Interviewer: The starting design is an antibody Fv modelled against a peptidylprolyl isomerase from Imperialibacter.

Target: MLTVQKEHIISLRYTMKDDQGVLLEDRMSGRPVEFLYGSGEILPELEANLSGMVPGDVANLNFSTELGNSLVSYFFEVVVEDVRKATESEIANGRPEGAKENTDCGPECECW

Starting design: VH: QITLKESGPTLVKPTQTLTLTCTFSGFSPYMIMVGASWIRQPPGKALEWLASIRSNDKKDYNPSLKSRLTVTKDTSKNQVVLTMTNMDPVDTATYYCARAYFYTFGYWGQGTLVTVSS VL: DIQMTQSPSSLSTSVGDRVTITCRASQDIAIFLAWYQQKPGKAPKLLIYDADVLKSGVASRFSGSGSGTDFTFTISSLQPEDVATYFCQQSYKYPLTFGQGTKLEIK

The predicted pose of the binder on its target:
Amino acid sequence: MLTVQKEHIISLRYTMKDDQGVLLEDRMSGRPVEFLYGSGEILPELEANLSGMVPGDVANLNFSTELGNSLVSYFFEVVVEDVRKATESEIANGRPEGAKENTDCGPECECW
Amino acid sequence: QITLKESGPTLVKPTQTLTLTCTFSGFSPYMIMVGASWIRQPPGKALEWLASIRSNDKKDYNPSLKSRLTVTKDTSKNQVVLTMTNMDPVDTATYYCARAYFYTFGYWGQGTLVTVSS
Amino acid sequence: DIQMTQSPSSLSTSVGDRVTITCRASQDIAIFLAWYQQKPGKAPKLLIYDADVLKSGVASRFSGSGSGTDFTFTISSLQPEDVATYFCQQSYKYPLTFGQGTKLEIK
Repeated sequence: MLTVQKEHIISLRYTMKDDQGVLLEDRMSGRPVEFLYGSGEILPELEANLSGMVPGDVANLNFSTELGNSLVSYFFEVVVEDVRKATESEIANGRPEGAKENTDCGPECECW
Repeated sequence: QITLKESGPTLVKPTQTLTLTCTFSGFSPYMIMVGASWIRQPPGKALEWLASIRSNDKKDYNPSLKSRLTVTKDTSKNQVVLTMTNMDPVDTATYYCARAYFYTFGYWGQGTLVTVSS
Repeated sequence: DIQMTQSPSSLSTSVGDRVTITCRASQDIAIFLAWYQQKPGKAPKLLIYDADVLKSGVASRFSGSGSGTDFTFTISSLQPEDVATYFCQQSYKYPLTFGQGTKLEIK
């Protein structure tokens, strides 16, 4: 079972609310959000709270971050849907590149 | 509510170095993705991505312009700075800063027109 | 670099009509395509990402579809405020690249 950690692509579902309970974003349905852990692509505070989670884990998170000249609290409900190893290209580029489904048949066989 | 504002010169002479500053204030509800990018648009032409910088200081440059571009950030001022050397009249464009949204650009500044002429 | 080719380059049609714009990538980009609207003198506005996901707050008459190399953007019933130039953008790999745009006008 892979954990949320460096050199892995995380598929995440979430809702995000502000400190007044206003729903800011709902990404619980549809395609999950994908990102390379440790790449600097998402809020550092959110990323830190995801560390070590496994697919199927659910958490309610709250943390504060700087918003312009003020400190703002955000409330997340998160679901880790998937954790996969990143490809060498994804690590080099620091981002997901979208995996195409490819059944490994060996180095020179055709797959379909 | 996030705002992005480009600032810098609007007129530059050929061979000079352009320095543009993007100042961020606030966050939008789509800001779990962090990072800043520079995109330009010559009048009547397509958008061209120039450079991106992430919270961990990872930088990515358009390879066709990489030797002329530098992107840096100053987190204490909430600013990202683009430097582009050896400006030429073909570089006349509106320059935008933008914030990434899942490898797309969900939030844009109003843009600043930079004219390069003698 | 991945080239993005839009078709048509311009389009003139009537309020209420269905509008279809296509975008072709020079290589397989899976679903990693976005659509933008840009009105004169304004910055682009993101409408759709990941080929078919509407950004929050975008009107439901806008939709996208496709995968691989061929993508379609649709306005189900054209409104007067939809007069703009529309761009696709691949979000698959650097350098991020944009289509040339489709100028949409009302007859």

How does it sit?

Designer: VH CDR-H1 pairs its backbone with target E41 and L43, while CDR-H2 hydrogen-bonds to the target's G38–G40 loop. CDR-H3 lays aromatic rings against target V33, E41 and R95, and VL meets target R31 and the R95–K100 stretch. Numbering is sequential along each chain. All structures are computed, and binding changes reflect a prediction model's assessment of each interface rather than measurements.

Interviewer: Take VH P29V + VL S91E + VL Y92W. The proline touches target L24, the serine's backbone bonds to target R95, and the tyrosine rests on target E97.

Designer: The combination is predicted to be neutral, so the start remains the current lead. The pose shifts and the valine loses steady contact, while both VL residues bond to target R95 through their backbones. Gains and losses may cancel.

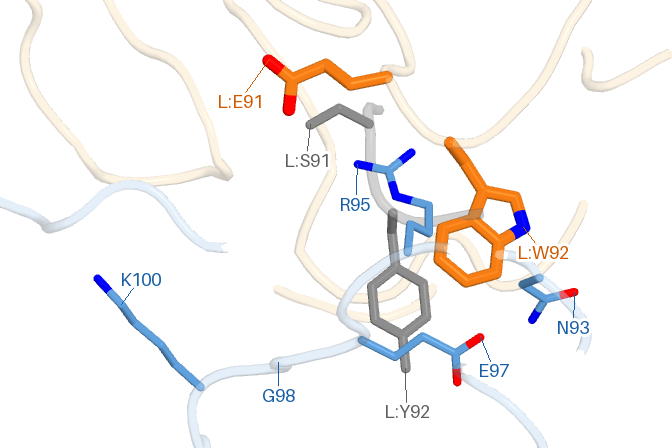
VL Y92W + VL S91E near target R95 and E97, with old side chains gray, new ones orange and target residues blue. These views use one predicted model apiece and draw its polar contacts as dashes; the discussion ignores those that don't recur across predictions.

Interviewer: What about VH Y103L? The tyrosine hydrogen-bonds to target E41 and lies against E41, R95 and P96.

Designer: That mutant is predicted to bind worse. No reliable pose emerges, but leucine lacks both the hydroxyl and the broad ring, which probably suit this polar patch.

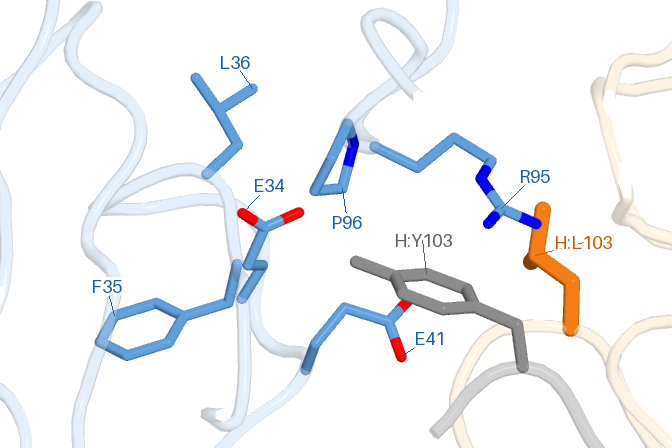
VH Y103L near target E41, R95 and P96.

Interviewer: And VH F102L + VL Y92K? The phenylalanine meets target R27 and V33, and the tyrosine target E97.

Designer: The pair is computed to be unfavorable, and its placement is uncertain. Lysine might complement the glutamate, but both mutations remove aromatic surface, and either could be responsible.

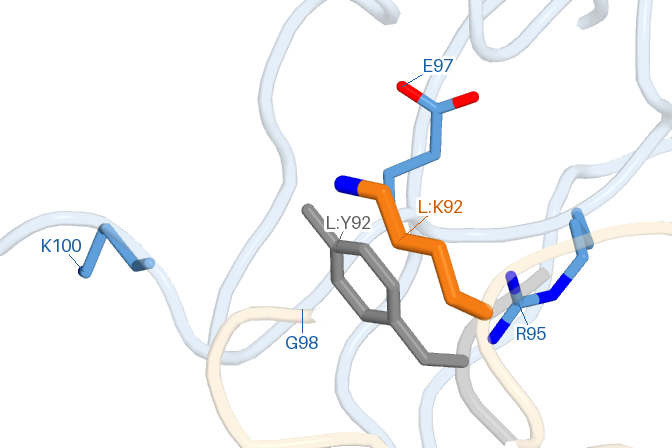
VL Y92K near target R95, E97 and K100.

Interviewer: In VH R54K + VL F32P, the arginine starts out bonded to the backbone of target S39, N93 and G94, and the phenylalanine touches target G98.

Designer: Predicted binding is about the same, and neither is kept. The lysine only grazes the target and the proline has no stable contact. VL A30 and I31 now reach target G98 and K100, which may compensate.

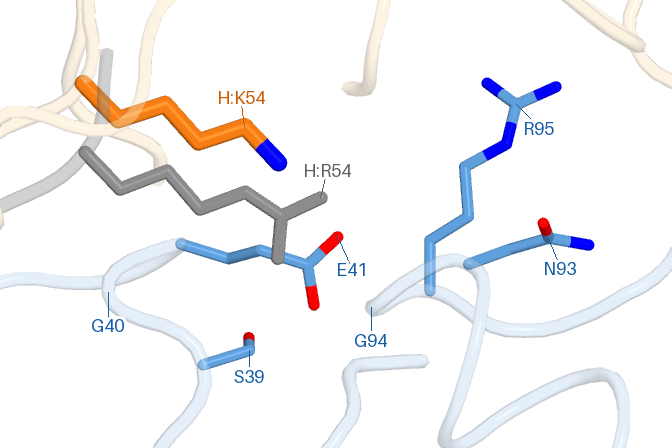
VH R54K near target S39, E41, N93 and G94.

Interviewer: How does VH I32L + VH V34I + VH F102G fare? Isoleucine sits against target Y14, L46 and F76, valine against target I42 and L43, and phenylalanine against target R27 and V33.

Designer: It is expected to be a weaker binder, with no dependable pose. Glycine removes a whole ring and may loosen CDR-H3, though its effect cannot be separated from the others.

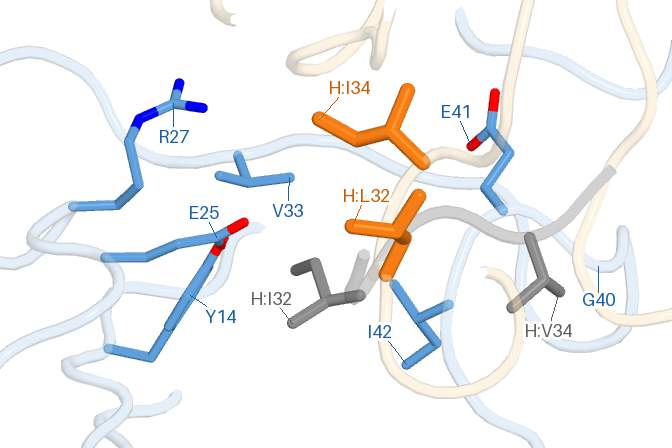
VH I32L + VH V34I near target Y14, E41 and I42.

Interviewer: Consider VH K58R + VL D28E. The lysine touches target G94, and the aspartate forms a salt bridge with target K100.

Designer: This is predicted to bind better and becomes the current lead. The salt bridge goes, but the arginine hydrogen-bonds to the backbone of target I91, A92 and N93. Its branched, positive tip plausibly suits the carbonyls exposed at that helix end.

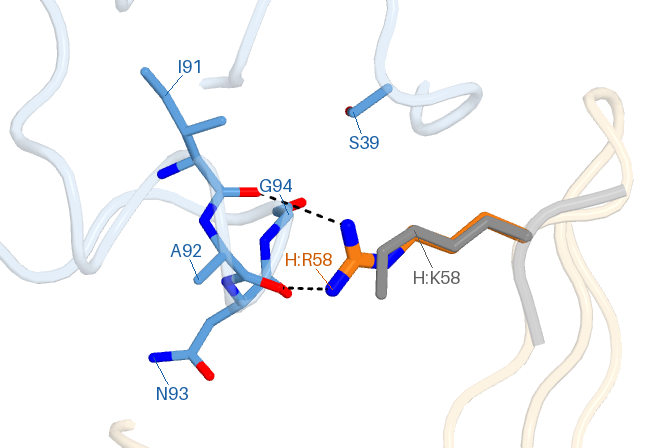
VH K58R near target I91, A92 and N93.

Interviewer: What of VH F27M + VL D50Y? The phenylalanine lies on target L67 and Y74, and the aspartate's backbone bonds to target R31.

Designer: Together they are predicted to be deleterious. Methionine keeps the same partners, while tyrosine leans on target R31 without the hydrogen bond. Losing negative charge beside that arginine, or the rigid ring at VH 27, could explain it.

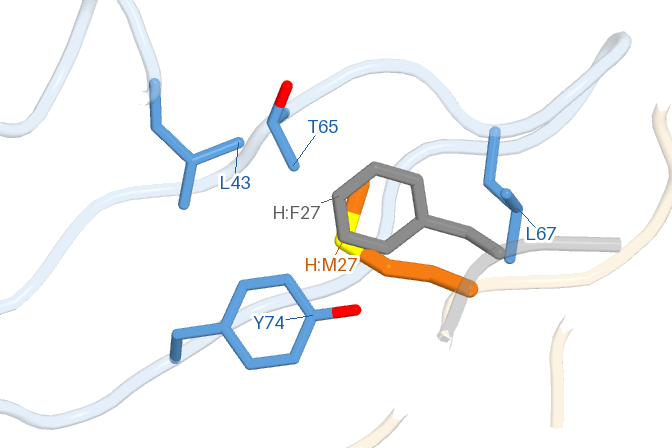
VH F27M near target L67 and Y74.

Interviewer: VL I31Y changes a residue resting against target R31. What happens?

Designer: The mutation is computed to be favorable and joins the current lead. Tyrosine keeps that contact as the pose shifts, bringing VL F32 onto target G98 and shedding some VH contacts. A flat ring may fit against arginine better than a branched chain does.

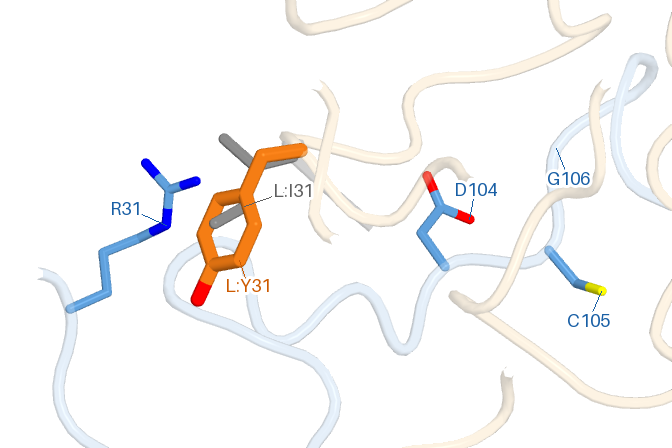
VL I31Y near target R31.

Interviewer: And VH V34Y + VH F102Y + VL Y31K? The existing residues touch target L43, V33 and R31, respectively.

Designer: That mutant is predicted to bind far worse, and it cannot be placed reliably. Tyrosine may be too bulky at VH 34, and lysine may repel target R31, but no single cause is isolated.

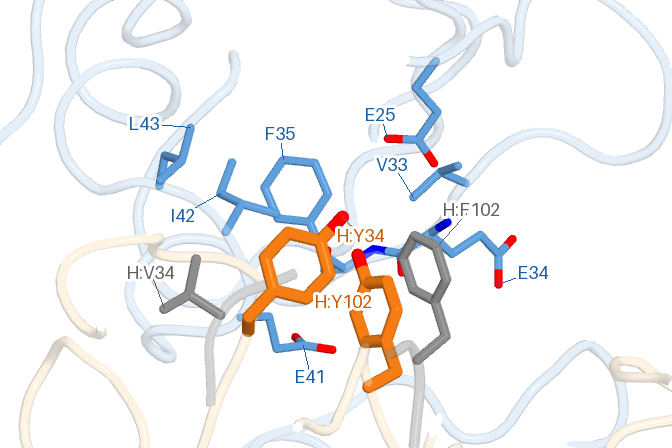
VH F102Y + VH V34Y laid onto the earlier design's pose, near target V33, E41 and L43.

Interviewer: Take VH R58K + VL Y49H. The arginine bonds to the backbone of target A92 and N93, while the framework tyrosine just brushes target R27.

Designer: A weaker binder is expected. Histidine settles against target R27, but lysine holds no steady contact, so the lost backbone bonds are a likely cost.

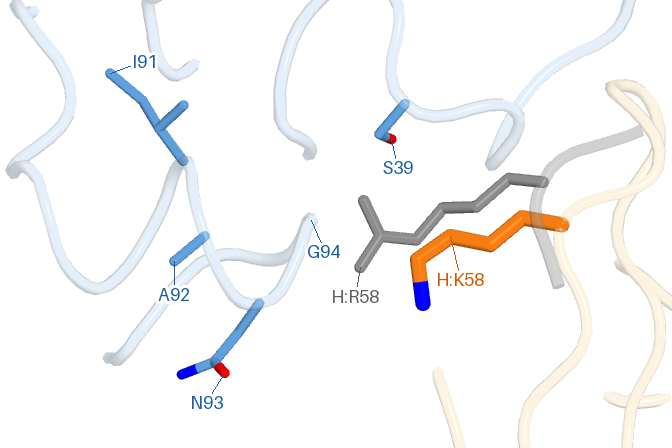
VH R58K near target A92, N93 and G94.

Interviewer: What about VH Y103D + VL Y31Q + VL F32T? The VH tyrosine contacts target E41 and R95, and the VL rings meet target R31 and G98.

Designer: The set is computed to be strongly unfavorable. There is no trustworthy pose, but it strips out three rings and may put a negative charge beside target E41.

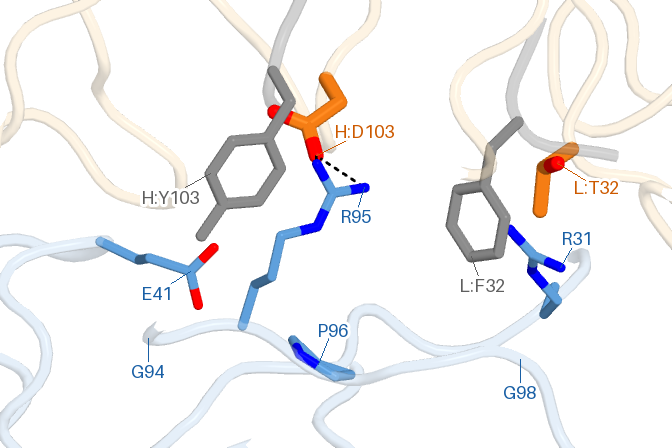
VH Y103D + VL F32T near target E41, R95 and G98.

Interviewer: And VL Y31Q + VL Y92W? The first tyrosine lies against target R31, and the second bonds through its backbone to target R95.

Designer: The pair is predicted to bind worse. Tryptophan keeps that bond and touches target E97 and G98, whereas glutamine hardly reaches target R31. I suspect the missing ring at VL 31, since VL Y92W also appears in a neutral mutant.

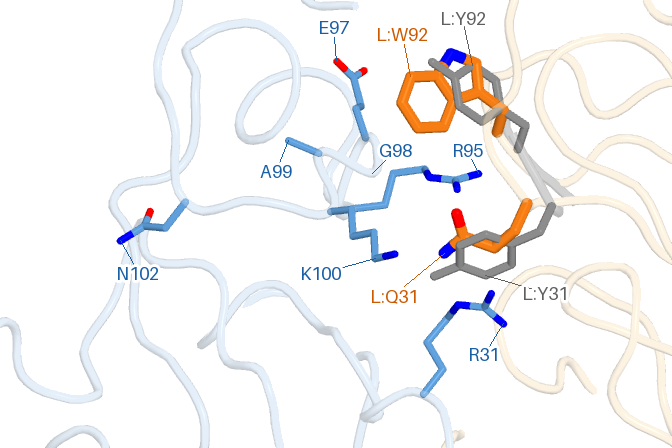
VL Y92W + VL Y31Q near target R31, R95 and E97.

Interviewer: What does VH R58K do alone, given the arginine's bonds to target A92 and N93?

Designer: It is predicted to be deleterious, so arginine stays. Lysine again finds no lasting partner. This isolates the position and suggests that one amino group cannot span the carbonyls as arginine does.

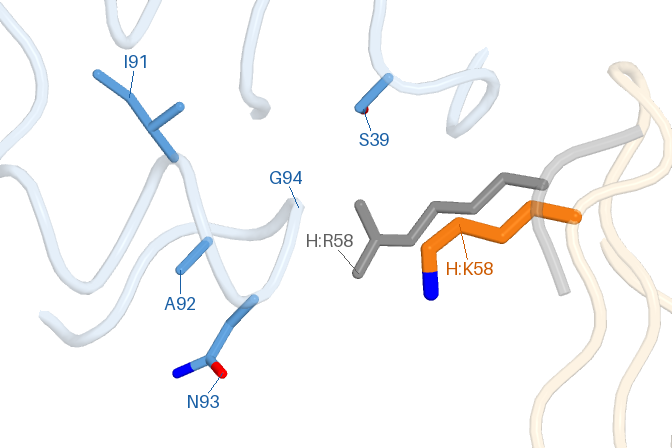
VH R58K near target I91, A92 and N93.

Interviewer: Consider VH A36D + VH T104S + VL V53L. Neither VH residue has a steady target contact, and the valine skims target R31.

Designer: This is expected to be a far stronger binder and becomes the current lead. Both VH positions still lack steady contact, and leucine only grazes target R27 and R31. Elsewhere, packing on target V72 and E41 grows while some hydrogen bonds disappear. The contacts do not explain so large a gain.

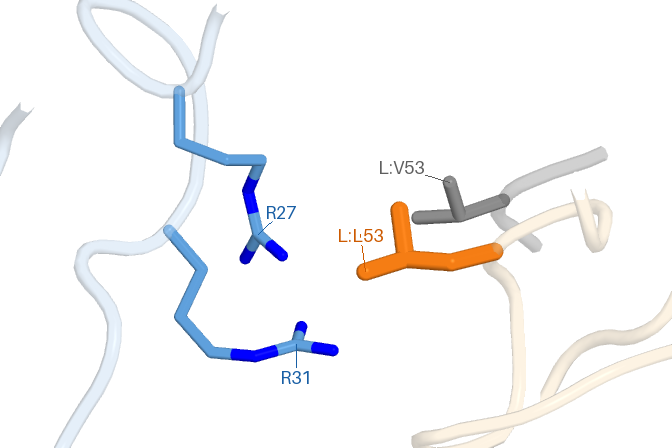
VL V53L near target R27 and R31.

Interviewer: How about VH Y30M, where the tyrosine rests on target L24 and E25?

Designer: It is predicted to be neutral and is not kept. Methionine lies against target M16, L43 and Y74 instead, apparently trading one patch for a comparable one.

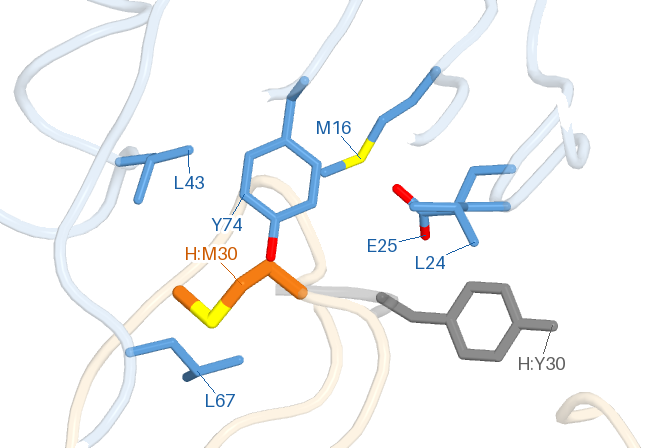
VH Y30M near target M16, L24, E25 and Y74.

Interviewer: And VH P29M + VH M31V? Proline lightly touches target M16, L24 and Y74, and methionine brushes target M16 and L43.

Designer: Computed binding hardly changes, so the current lead stands. The new methionine settles on target M16 and Y74, while valine just reaches target E25. Extra packing here seems to add little.

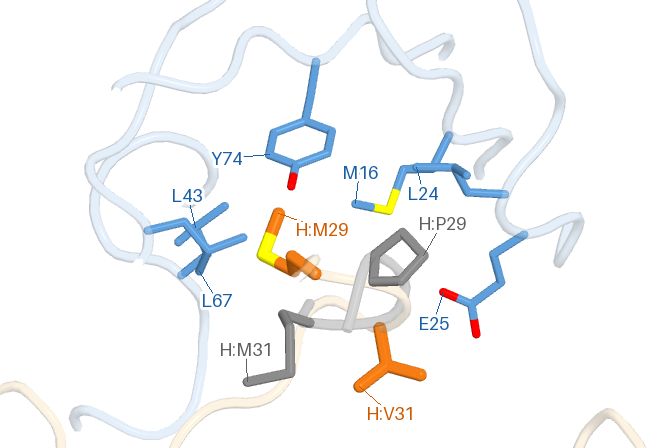
VH P29M + VH M31V near target M16, E25 and Y74.

Interviewer: What about VH I32L + VH V34L? Isoleucine contacts target Y14 and L46, valine contacts target E41 and L43, and both make backbone hydrogen bonds.

Designer: The mutant is predicted to bind about as well and is not carried forward. VH L32 touches target Y14 and F76, and VH L34 touches target L43. The backbone bonds survive, which probably explains the tolerance.

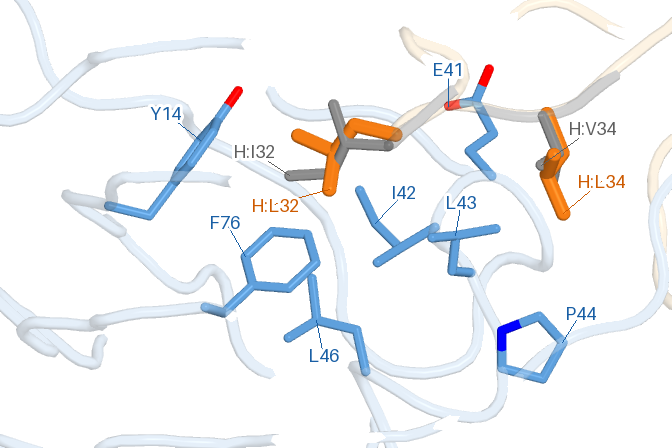
VH I32L + VH V34L near target Y14, E41, L43 and F76.

Interviewer: Which design comes out best overall?

Designer: The one carrying VH A36D + VH K58R + VH T104S + VL D28E + VL I31Y + VL V53L. It is predicted to bind far better than the start, with a confidently modelled interface.

Its sequence: VH: QITLKESGPTLVKPTQTLTLTCTFSGFSPYMIMVGDSWIRQPPGKALEWLASIRSNDRKDYNPSLKSRLTVTKDTSKNQVVLTMTNMDPVDTATYYCARAYFYSFGYWGQGTLVTVSS VL: DIQMTQSPSSLSTSVGDRVTITCRASQEIAYFLAWYQQKPGKAPKLLIYDADLLKSGVASRFSGSGSGTDFTFTISSLQPEDVATYFCQQSYKYPLTFGQGTKLEIK

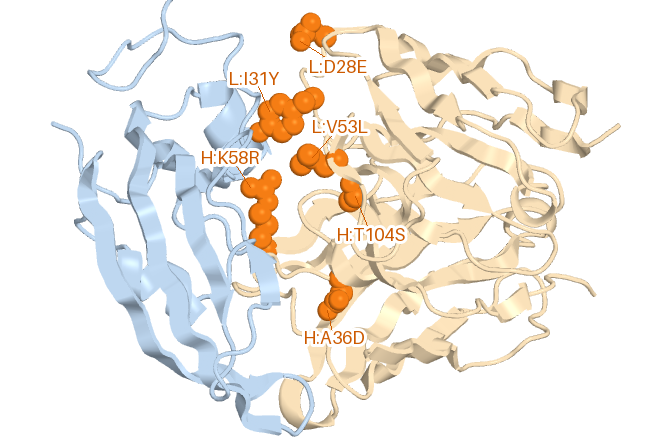
The final complex, with the target pale blue, the binder pale orange and side chains that differ from the start as orange spheres.

Interviewer: So what does this target want from a binder?

Designer: The predictions favor aliphatic residues at VH 32 and 34, with their backbones paired to target L43 and E41, and leucine is tolerated at both. Beside them, VH R54, S55 and N56 hydrogen-bond to the target's G38–G40 loop. Single mutations support three choices most clearly: arginine over lysine at VH 58 for the backbone of target A92 and N93, tyrosine at VL 31 against target R31, and tyrosine at VH 103 against target E41, R95 and P96.

They also favor VH D36, VH S104 and VL L53 as a group, for unclear reasons. Combined mutations suggest, less firmly, keeping VH F27 and F102 on their hydrophobic patches and VL D50 near target R31, while VH 29 to 31 accept other hydrophobic residues. The patterns to avoid, judging by the unfavorable predictions, are stripping rings from CDR-H3, crowding VH 34, and introducing like charges beside target R31 or E41.